The target is a plasmid stabilization protein from unclassified Chloroflexota.

Target sequence: MSGGRYRVELAPAAQRQLRKLPPGVAAGLRGPILALALEPRPPGATKLETSDFWRIRIGDIRVIYAIDDADAIVIVLRVARRSESTYRRVP

Starting binder sequence: QPPDEIAEIVENLAHGARQFGLTANDPEALREILRAARDALARRRGITDGKLPLYLEIRGRVREVTFQSEDEFVDVLLPALEKELQ

Computed backbone of the complex, before any changes:
């Protein structure tokens, strides 16, 4: 498979959540999110406990996404400020 | 022949950049995206010397082009990314 050649899609919920963030915060997310097109499993990415979903953290923001390796698509599902519980790493 | 990796990277990043509402009029944001993409790709390939080889099609032939630095990668790809966003 051609590594590093994924298409990044923002799901409607993620788009709405990005629009609710302060513009400076949302601007800081573009690079790390779009870099998933080149490496969907970067250092610091955590596969969530009982799902096929992944999480990265960018400062105070967590990004939840799915990886479809067969179609080479990354789907960003949620973009939200963390809560106290979401800072805990899932093994 | 191997695929035109540079064209694919530019196309995928343009697709993502549009979803953030970026255009060719946002060159500093596009540079930041290109730096992040370059770093991710270099890391994925285990490159530690800053030299990134990529395939590029020129006149129907695909050849390997090695970018010697992050700045070179960004400066070369930015015009192509801007064109895709126009």
């Amino acid at each position: 498979m051609s590594g590093g050649r994924y298409r990044v899609e923002l799901a409607p919920a993620a788009q709405r959540q990005l629009r609710k963030l302060p513009p400076g915060v949302a601007a800081g997310l573009r690079g790390p999110i779009l870099a998933l097109a080149l490496e969907p499993r970067p250092p610091g990415a955590t596969k969530l406990e009982t799902s096929d979903f992944w999480r990265i953290r960018i400062g105070d923001i967590r990004v939840i996404y799915a990886i479809d390796d067969a179609d080479a698509i990354v789907i960003v599902l949620r973009v939200a400020r963390r809560s106290e519980s979401t800072y805990r790493r899932v093994p | 022949q191997p695929p035109d990796e540079i064209a694919e990277i530019v196309e995928n990043l343009a697709h993502g950049a549009r979803q953030f509402g970026l255009t060719a009029n946002d060159p500093e944001a596009l540079r930041e995206i290109l730096r992040a993409a370059r770093d991710a790709l270099a890391r994925r390939r285990g490159i530690t010397d800053g030299k990134l080889p990529l395939y590029l099609e020129i006149r129907g032939r695909v050849r390997e082009v090695t970018f010697q630095s992050e700045d070179e990668f960004v400066d070369v790809l930015l015009p192509a990314l801007e064109k895709e966003l126009q």

All structures and changes in binding described here are computed predictions, not experimental observations.

Q: The binder's Ala40, in helix 2, only grazes the target's Ala35, Leu38 and Glu39. What does A40F do to the starting design?

A: The variant is predicted to bind far worse. It cannot be placed reliably on the target, so there are no new contacts to inspect. A phenyl ring probably needs more room than this gap offers. The starting sequence remains the working design.

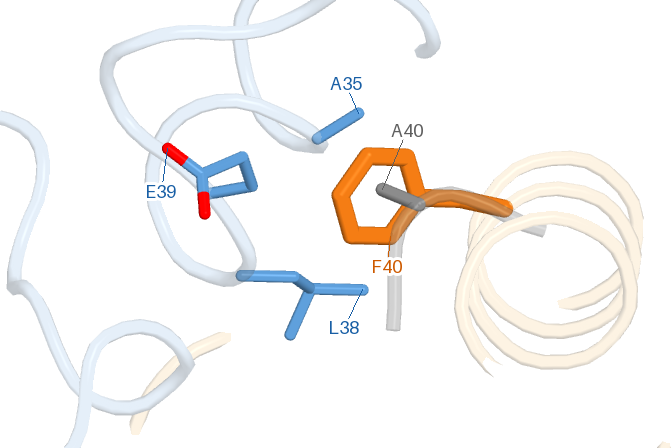
A40F beside target Ala35, Leu38 and Glu39, with the old side chain in gray, the new one in orange and target residues in blue. In every panel, a dashed line is a polar contact in that particular model; the text counts only contacts that most of the models share.

Q: Leu22, in a binder loop, rests against the target's Arg30. How does the polar substitution L22Q fare?

A: It is inferior by the score and is dropped. Gln22 still lies against Arg30 and adds a hydrogen bond to it, but that bond may not repay the loss of leucine's nonpolar surface. Elsewhere, binder Arg44 reaches target Gly4, and binder Arg45 comes near the similarly charged target Arg5.

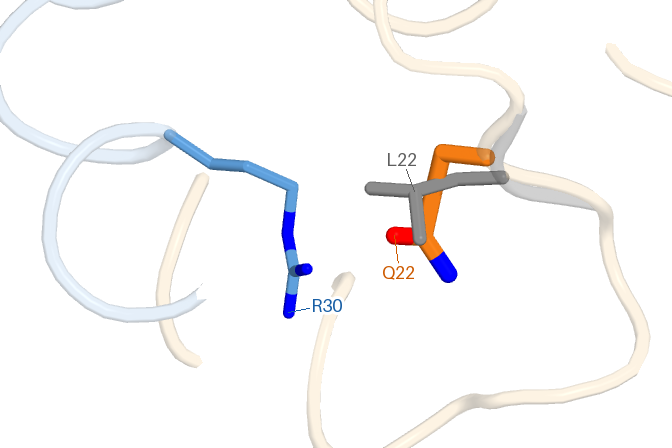
L22Q shown with the target's Arg30.

Q: In helix 2, the binder's Ala37 touches the target's Leu38. What follows when A37G removes its methyl group?

A: This design is predicted to bind worse, so alanine stays. Gly37 only brushes target Ala35 and Leu38, while binder Glu5 and Arg45 come close to target Arg5. The likely costs are a lost nonpolar contact and glycine's tendency to loosen a helix.

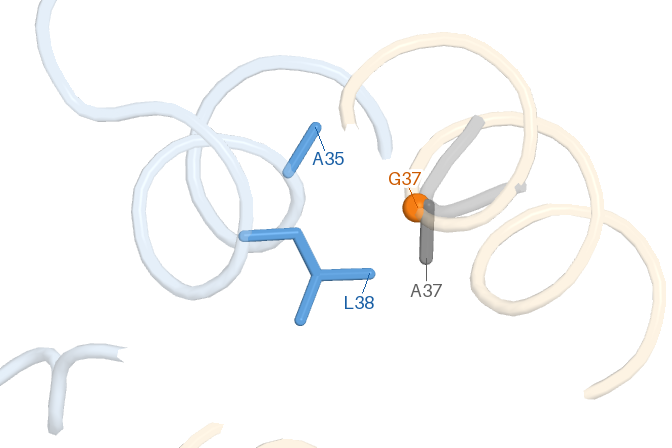
A37G next to target Ala35 and Leu38.

Q: Gln19, in the binder's helix 1, hydrogen bonds to the backbone of target Val8 and Leu10 and lies against Glu9 and Leu10. What is the effect of Q19L?

A: The result is inferior by the score and is set aside. Leu19 still touches target Glu9 and Leu10, but its side chain cannot hydrogen bond, which probably leaves this strand less well satisfied. Binder His15 picks up a bond to the Val8 backbone, yet His15, Phe20 and Ile33 of the binder each lose some packing.

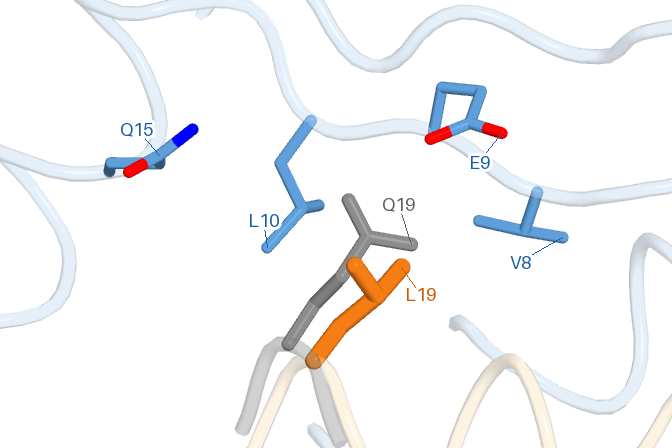
Q19L with target Val8, Glu9, Leu10 and Gln15.

Q: The next step returns to the binder's Ala37, which sits against target Leu38. What does the longer, flexible side chain of A37M bring?

A: The variant is predicted to bind far worse, and no dependable complex emerges. Read alongside the glycine result, this suggests a space that suits a methyl group and little more. The working design keeps alanine.

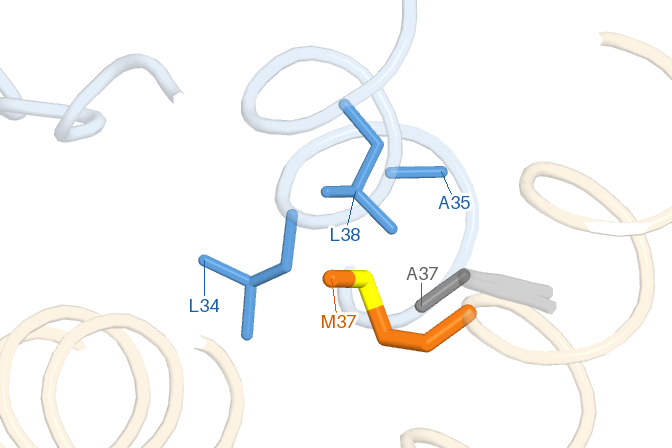
A37M among target Leu34, Ala35 and Leu38.

Q: The binder's His15, in helix 1, lies across target Arg7 and Glu9 and hydrogen bonds to Glu9. How does H15Q compare?

A: By the score it is far inferior, with no trustworthy binding arrangement, and it is discarded. Glutamine can form hydrogen bonds too, so polarity alone seems insufficient. The flat, rigid ring of histidine may be what fits against this target strand.

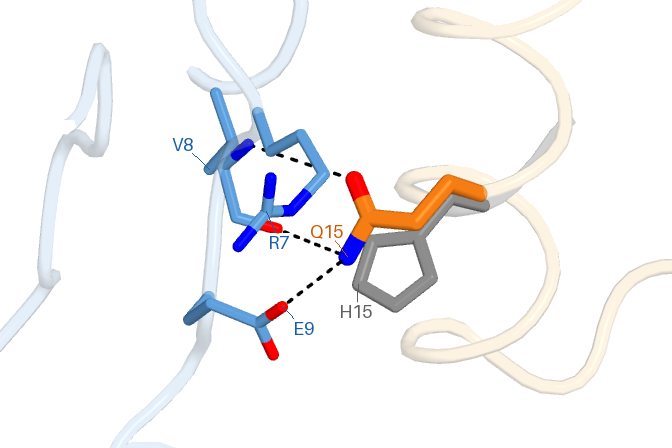
H15Q beside target Arg7, Val8 and Glu9.

Q: H15W puts a larger ring where the binder's histidine meets target Arg7 and Glu9. What happens?

A: It is predicted to bind worse than the working design and is not kept. Trp15 retains the contact with Arg7 but loses Glu9. Binder Gln19 also loses its bonds to the target backbone, and binder Arg43 leaves target Pro43. A ring seems to preserve part of the fit, while the extra bulk may displace neighboring contacts.

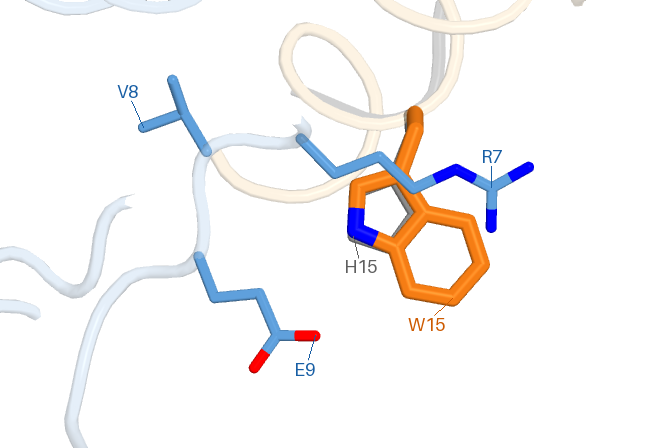
H15W with the target's Arg7, Val8 and Glu9.

Q: The same binder histidine touches both a positive target residue, Arg7, and a negative one, Glu9. Where does the acidic substitution H15E lead?

A: It leads to a design that is far inferior by the score and has no reliable position on the target. Repulsion from Glu9 may contribute, but neutral glutamine also fares badly, so the missing ring is the more economical explanation. His15 stays.

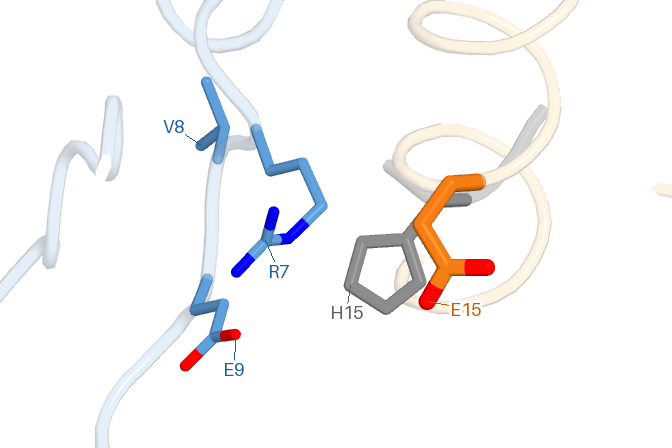
H15E near target Arg7, Val8 and Glu9.

Q: Binder Gln19 uses its amide to reach the backbone of target Val8 and Leu10. What comes of Q19M, with a side chain of similar length?

A: The design is predicted to bind far worse and is rejected, with no credible complex to examine. Like leucine, methionine lacks the amide, which is probably the main loss. The contacts do not explain why it does worse than leucine.

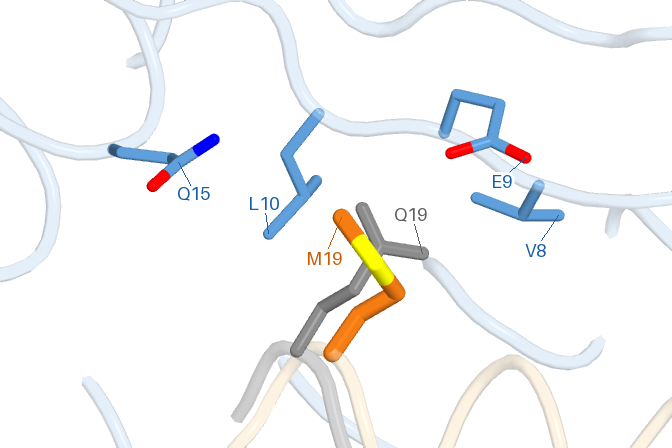
Q19M alongside target Val8, Glu9, Leu10 and Gln15.

Q: Q19S offers a small hydroxyl in place of the binder amide that bonds to target Val8 and Leu10. How does this step turn out?

A: It is far inferior by the score, and its placement on the target is uncertain. Serine can hydrogen bond but is probably too short to reach the strand. Together, the variants suggest that position 19 needs both reach and a polar tip, and glutamine is retained.

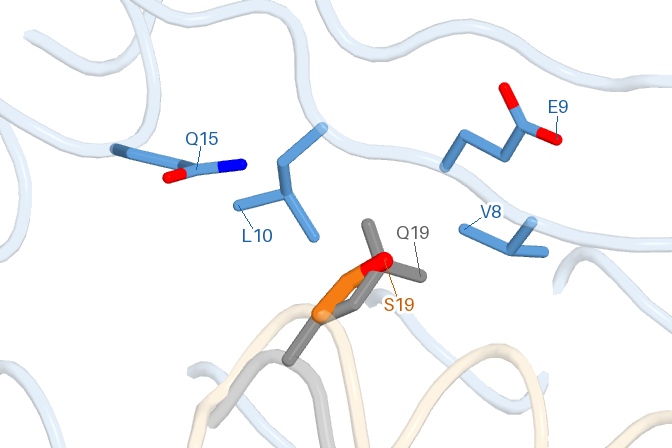
Q19S shown with target Val8, Glu9, Leu10 and Gln15.

Q: Asn12, in the binder's helix 1, makes only glancing contact with target Arg5, Tyr6 and Arg7. What does N12V change?

A: This variant is predicted to bind far better and becomes the working design. Val12 nestles against target Arg5, Tyr6 and Ala37, and a compact nonpolar group probably suits that spot better than an amide with no steady partner.

Helix 2 adjusts as well. Binder Arg43 takes over the salt bridge to target Glu39 from binder Arg44, which now bonds to the backbone of target Leu38, and binder Arg45 approaches target Arg5. The gain comes even though binder Gln19 loses its bond to target Val8 and binder Ala37 parts from target Leu38.

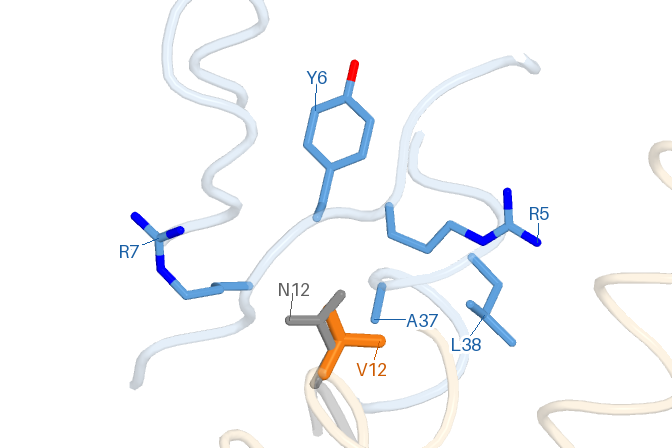
N12V among target Arg5, Tyr6, Arg7, Ala37 and Leu38.

Q: With Val12 in place, the neighboring binder residue Leu13 hardly reaches target Leu34. What is the result of L13F?

A: It is inferior by the score, so leucine stays. Phe13 does press on target Leu34 and Leu38, and binder Glu8 and Ala40 gain contacts. However, binder Ile9, Val12 and Ile33 lose their respective contacts with target Leu38, Ala37 and Arg30. The ring appears to win its place by disturbing the surrounding fit.

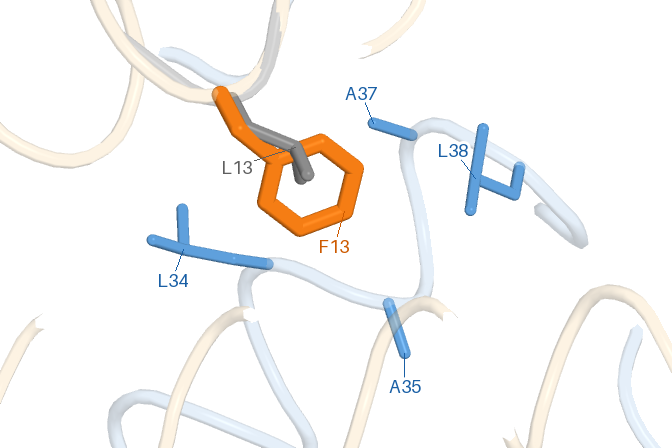
L13F beside target Leu34, Ala35, Ala37 and Leu38.

Q: Pro79, in the binder's helix 3, has no lasting contact with the target. How does P79E fare?

A: It is predicted to bind about as well as the working design and is not carried forward. Glu79 makes no steady contact either. Replacing a proline can help a helix, but no benefit shows here.

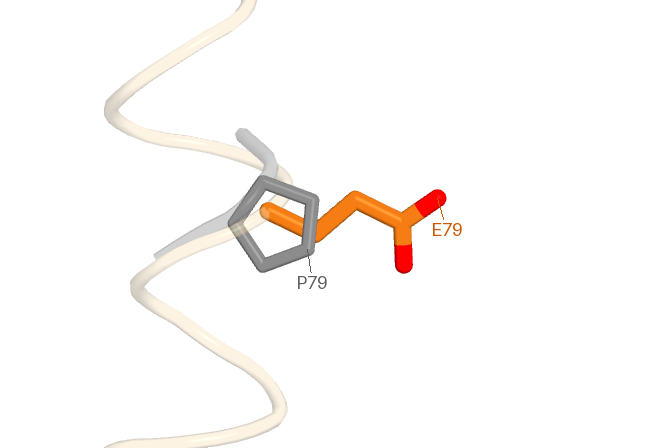
P79E, with no target residue near enough to draw.

Q: The binder's Phe20, in helix 1, sits among target Leu10, Leu18, Arg30, Ile33 and Leu34. What happens when F20E places an acid near that arginine?

A: The variant is predicted to bind far worse, with no convincing docked structure, and is dropped. Apart from Arg30, this pocket is lined with hydrocarbon side chains. Glutamate would likely give up the ring's broad packing and bury a charge, costs that a possible salt bridge would struggle to offset.

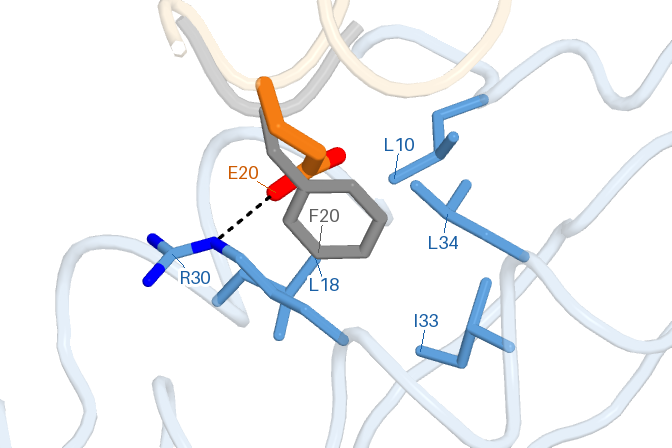
F20E among target Leu10, Leu18, Arg30, Ile33 and Leu34.

Q: In the working design, Leu41 of helix 2 leans on the target's Leu38. What does L41Q do?

A: The two designs are about level by the score, and leucine is kept. Gln41 holds the Leu38 contact and hydrogen bonds to target Arg5, while binder Glu5, Glu8 and Ala40 gain contacts. In exchange, binder Arg43 loses target Glu39 and Pro43, and binder Gln19 loses target Glu9. The gains and losses plausibly cancel.

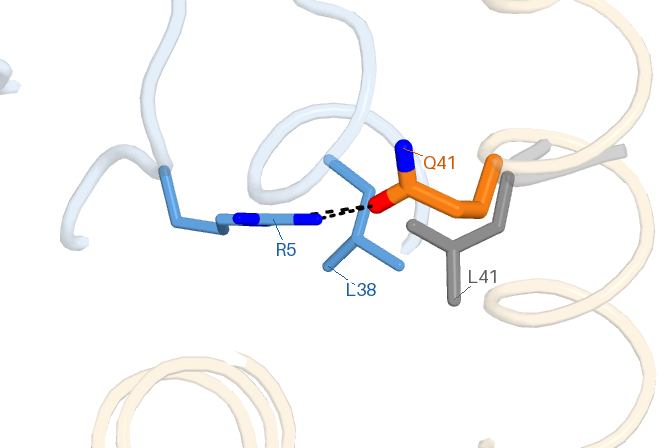
L41Q with target Arg5 and Leu38.

Q: Back at binder Leu13, which only skims target Leu34, what is the effect of L13W?

A: The design is far inferior by the score and is set aside. Trp13 contacts target Leu34, Ala35 and Leu38, but binder Ile9 loses Leu38, and binder Glu5 and Val12 lose their hold on target Arg5. The penalty grows from phenylalanine to tryptophan, which points to crowding. More contact at one position need not improve the whole interface.

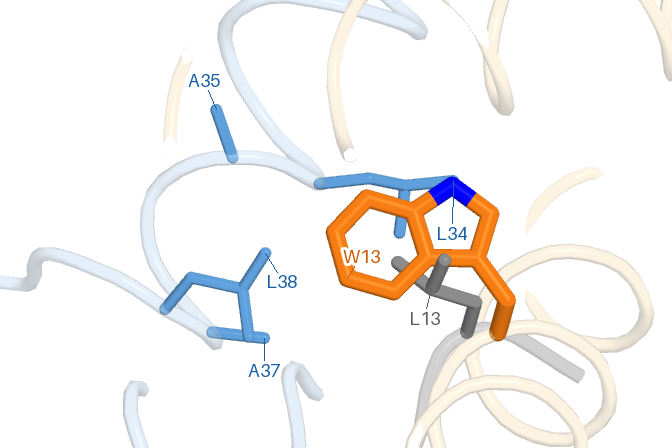
L13W next to target Leu34, Ala35, Ala37 and Leu38.

Q: Ile47 lies in a binder loop and has no persistent target partner. What comes of I47T?

A: Predicted binding is essentially unchanged, so the substitution is not adopted. Thr47 also stays clear of the target. Binder Arg44 gains a contact with target Glu39, apparently to little effect.

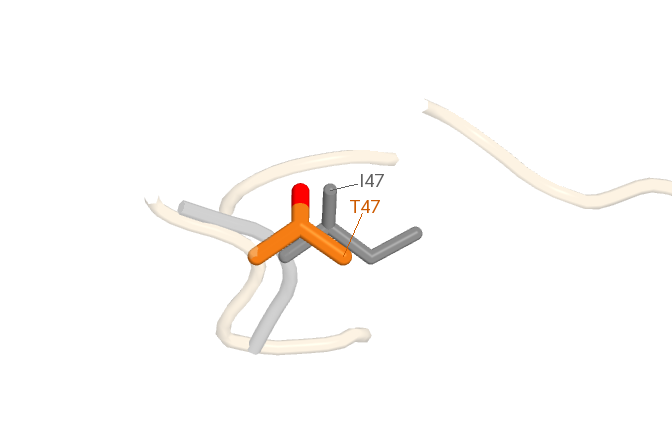
I47T, with no target residue close enough to be shown.

Q: Arg63, in the binder's strand 2, makes no regular contact with the target. How does the charge reversal R63E compare?

A: It is predicted to bind better and joins N12V in the working design. Glu63 has no steady target contact either, so the contacts do not explain the gain. A more negative binder might suit the arginine-rich target, or the binder's own fold might benefit, but both ideas are conjecture.

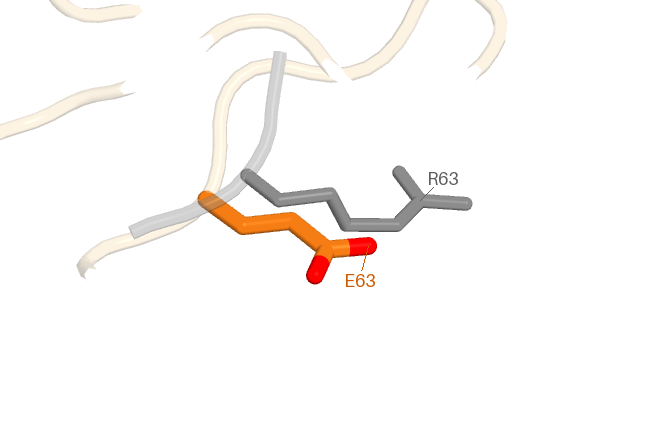
R63E, with no target residue within drawing range.

Q: Glu5, in the binder's helix 1, forms a salt bridge with target Arg5. What happens when E5D keeps the charge on a shorter side chain?

A: The variant is inferior by the score, and glutamate stays. Asp5 scarcely reaches Arg5, which suggests that the extra length matters. Binder Glu8 pairs with that arginine instead and binder Arg45 moves away from it, while binder Val12 loses its contact with target Tyr6.

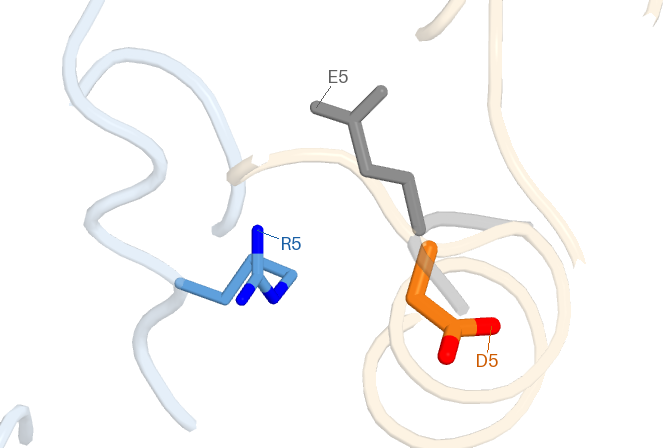
E5D beside the target's Arg5.

The best design overall carries N12V+R63E and is predicted to bind far better than the starting design, with a confidently modelled interface.

Final sequence: QPPDEIAEIVEVLAHGARQFGLTANDPEALREILRAARDALARRRGITDGKLPLYLEIRGRVEEVTFQSEDEFVDVLLPALEKELQ

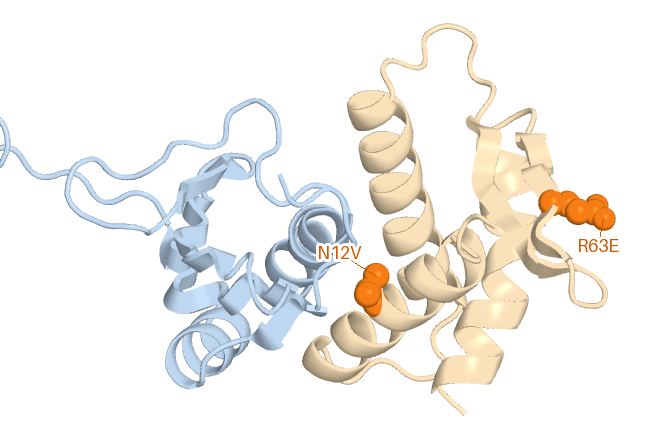
The whole final complex, with the target in pale blue, the binder in pale orange and the side chains changed by N12V+R63E as orange spheres.

The predictions favor a binder whose helix 1 combines close nonpolar packing with precisely placed polar groups. Phe20 supplies an aromatic ring for the pocket formed by target Leu10, Leu18, Arg30, Ile33 and Leu34. Position 12 favors a compact nonpolar side chain, valine, against target Arg5, Tyr6 and Ala37. Along the target strand, the preferred binder residues are His15, whose ring packs and hydrogen bonds with Arg7 and Glu9, and Gln19, whose amide reaches the Leu10 backbone. Binder position 5 favors an acid long enough to pair with target Arg5.

Around these, binder Ile9 and Leu41 cover target Leu38, although glutamine is tolerated at position 41. Binder Leu22 and Ile33 lie against target Arg30, and binder Arg43 and Arg44 add polar contacts around target Leu38 and Glu39. Away from the interface, glutamate is favored over arginine at binder position 63, for reasons that remain unclear.

The predictions argue against bulky side chains at binder positions 37 and 40, glycine at 37, aromatic rings at 13, an acid at 20, glutamine at 22 and a shorter acid at 5. They also disfavor every replacement tried for the binder's His15 and Gln19, where shape and hydrogen bonding appear to be needed together.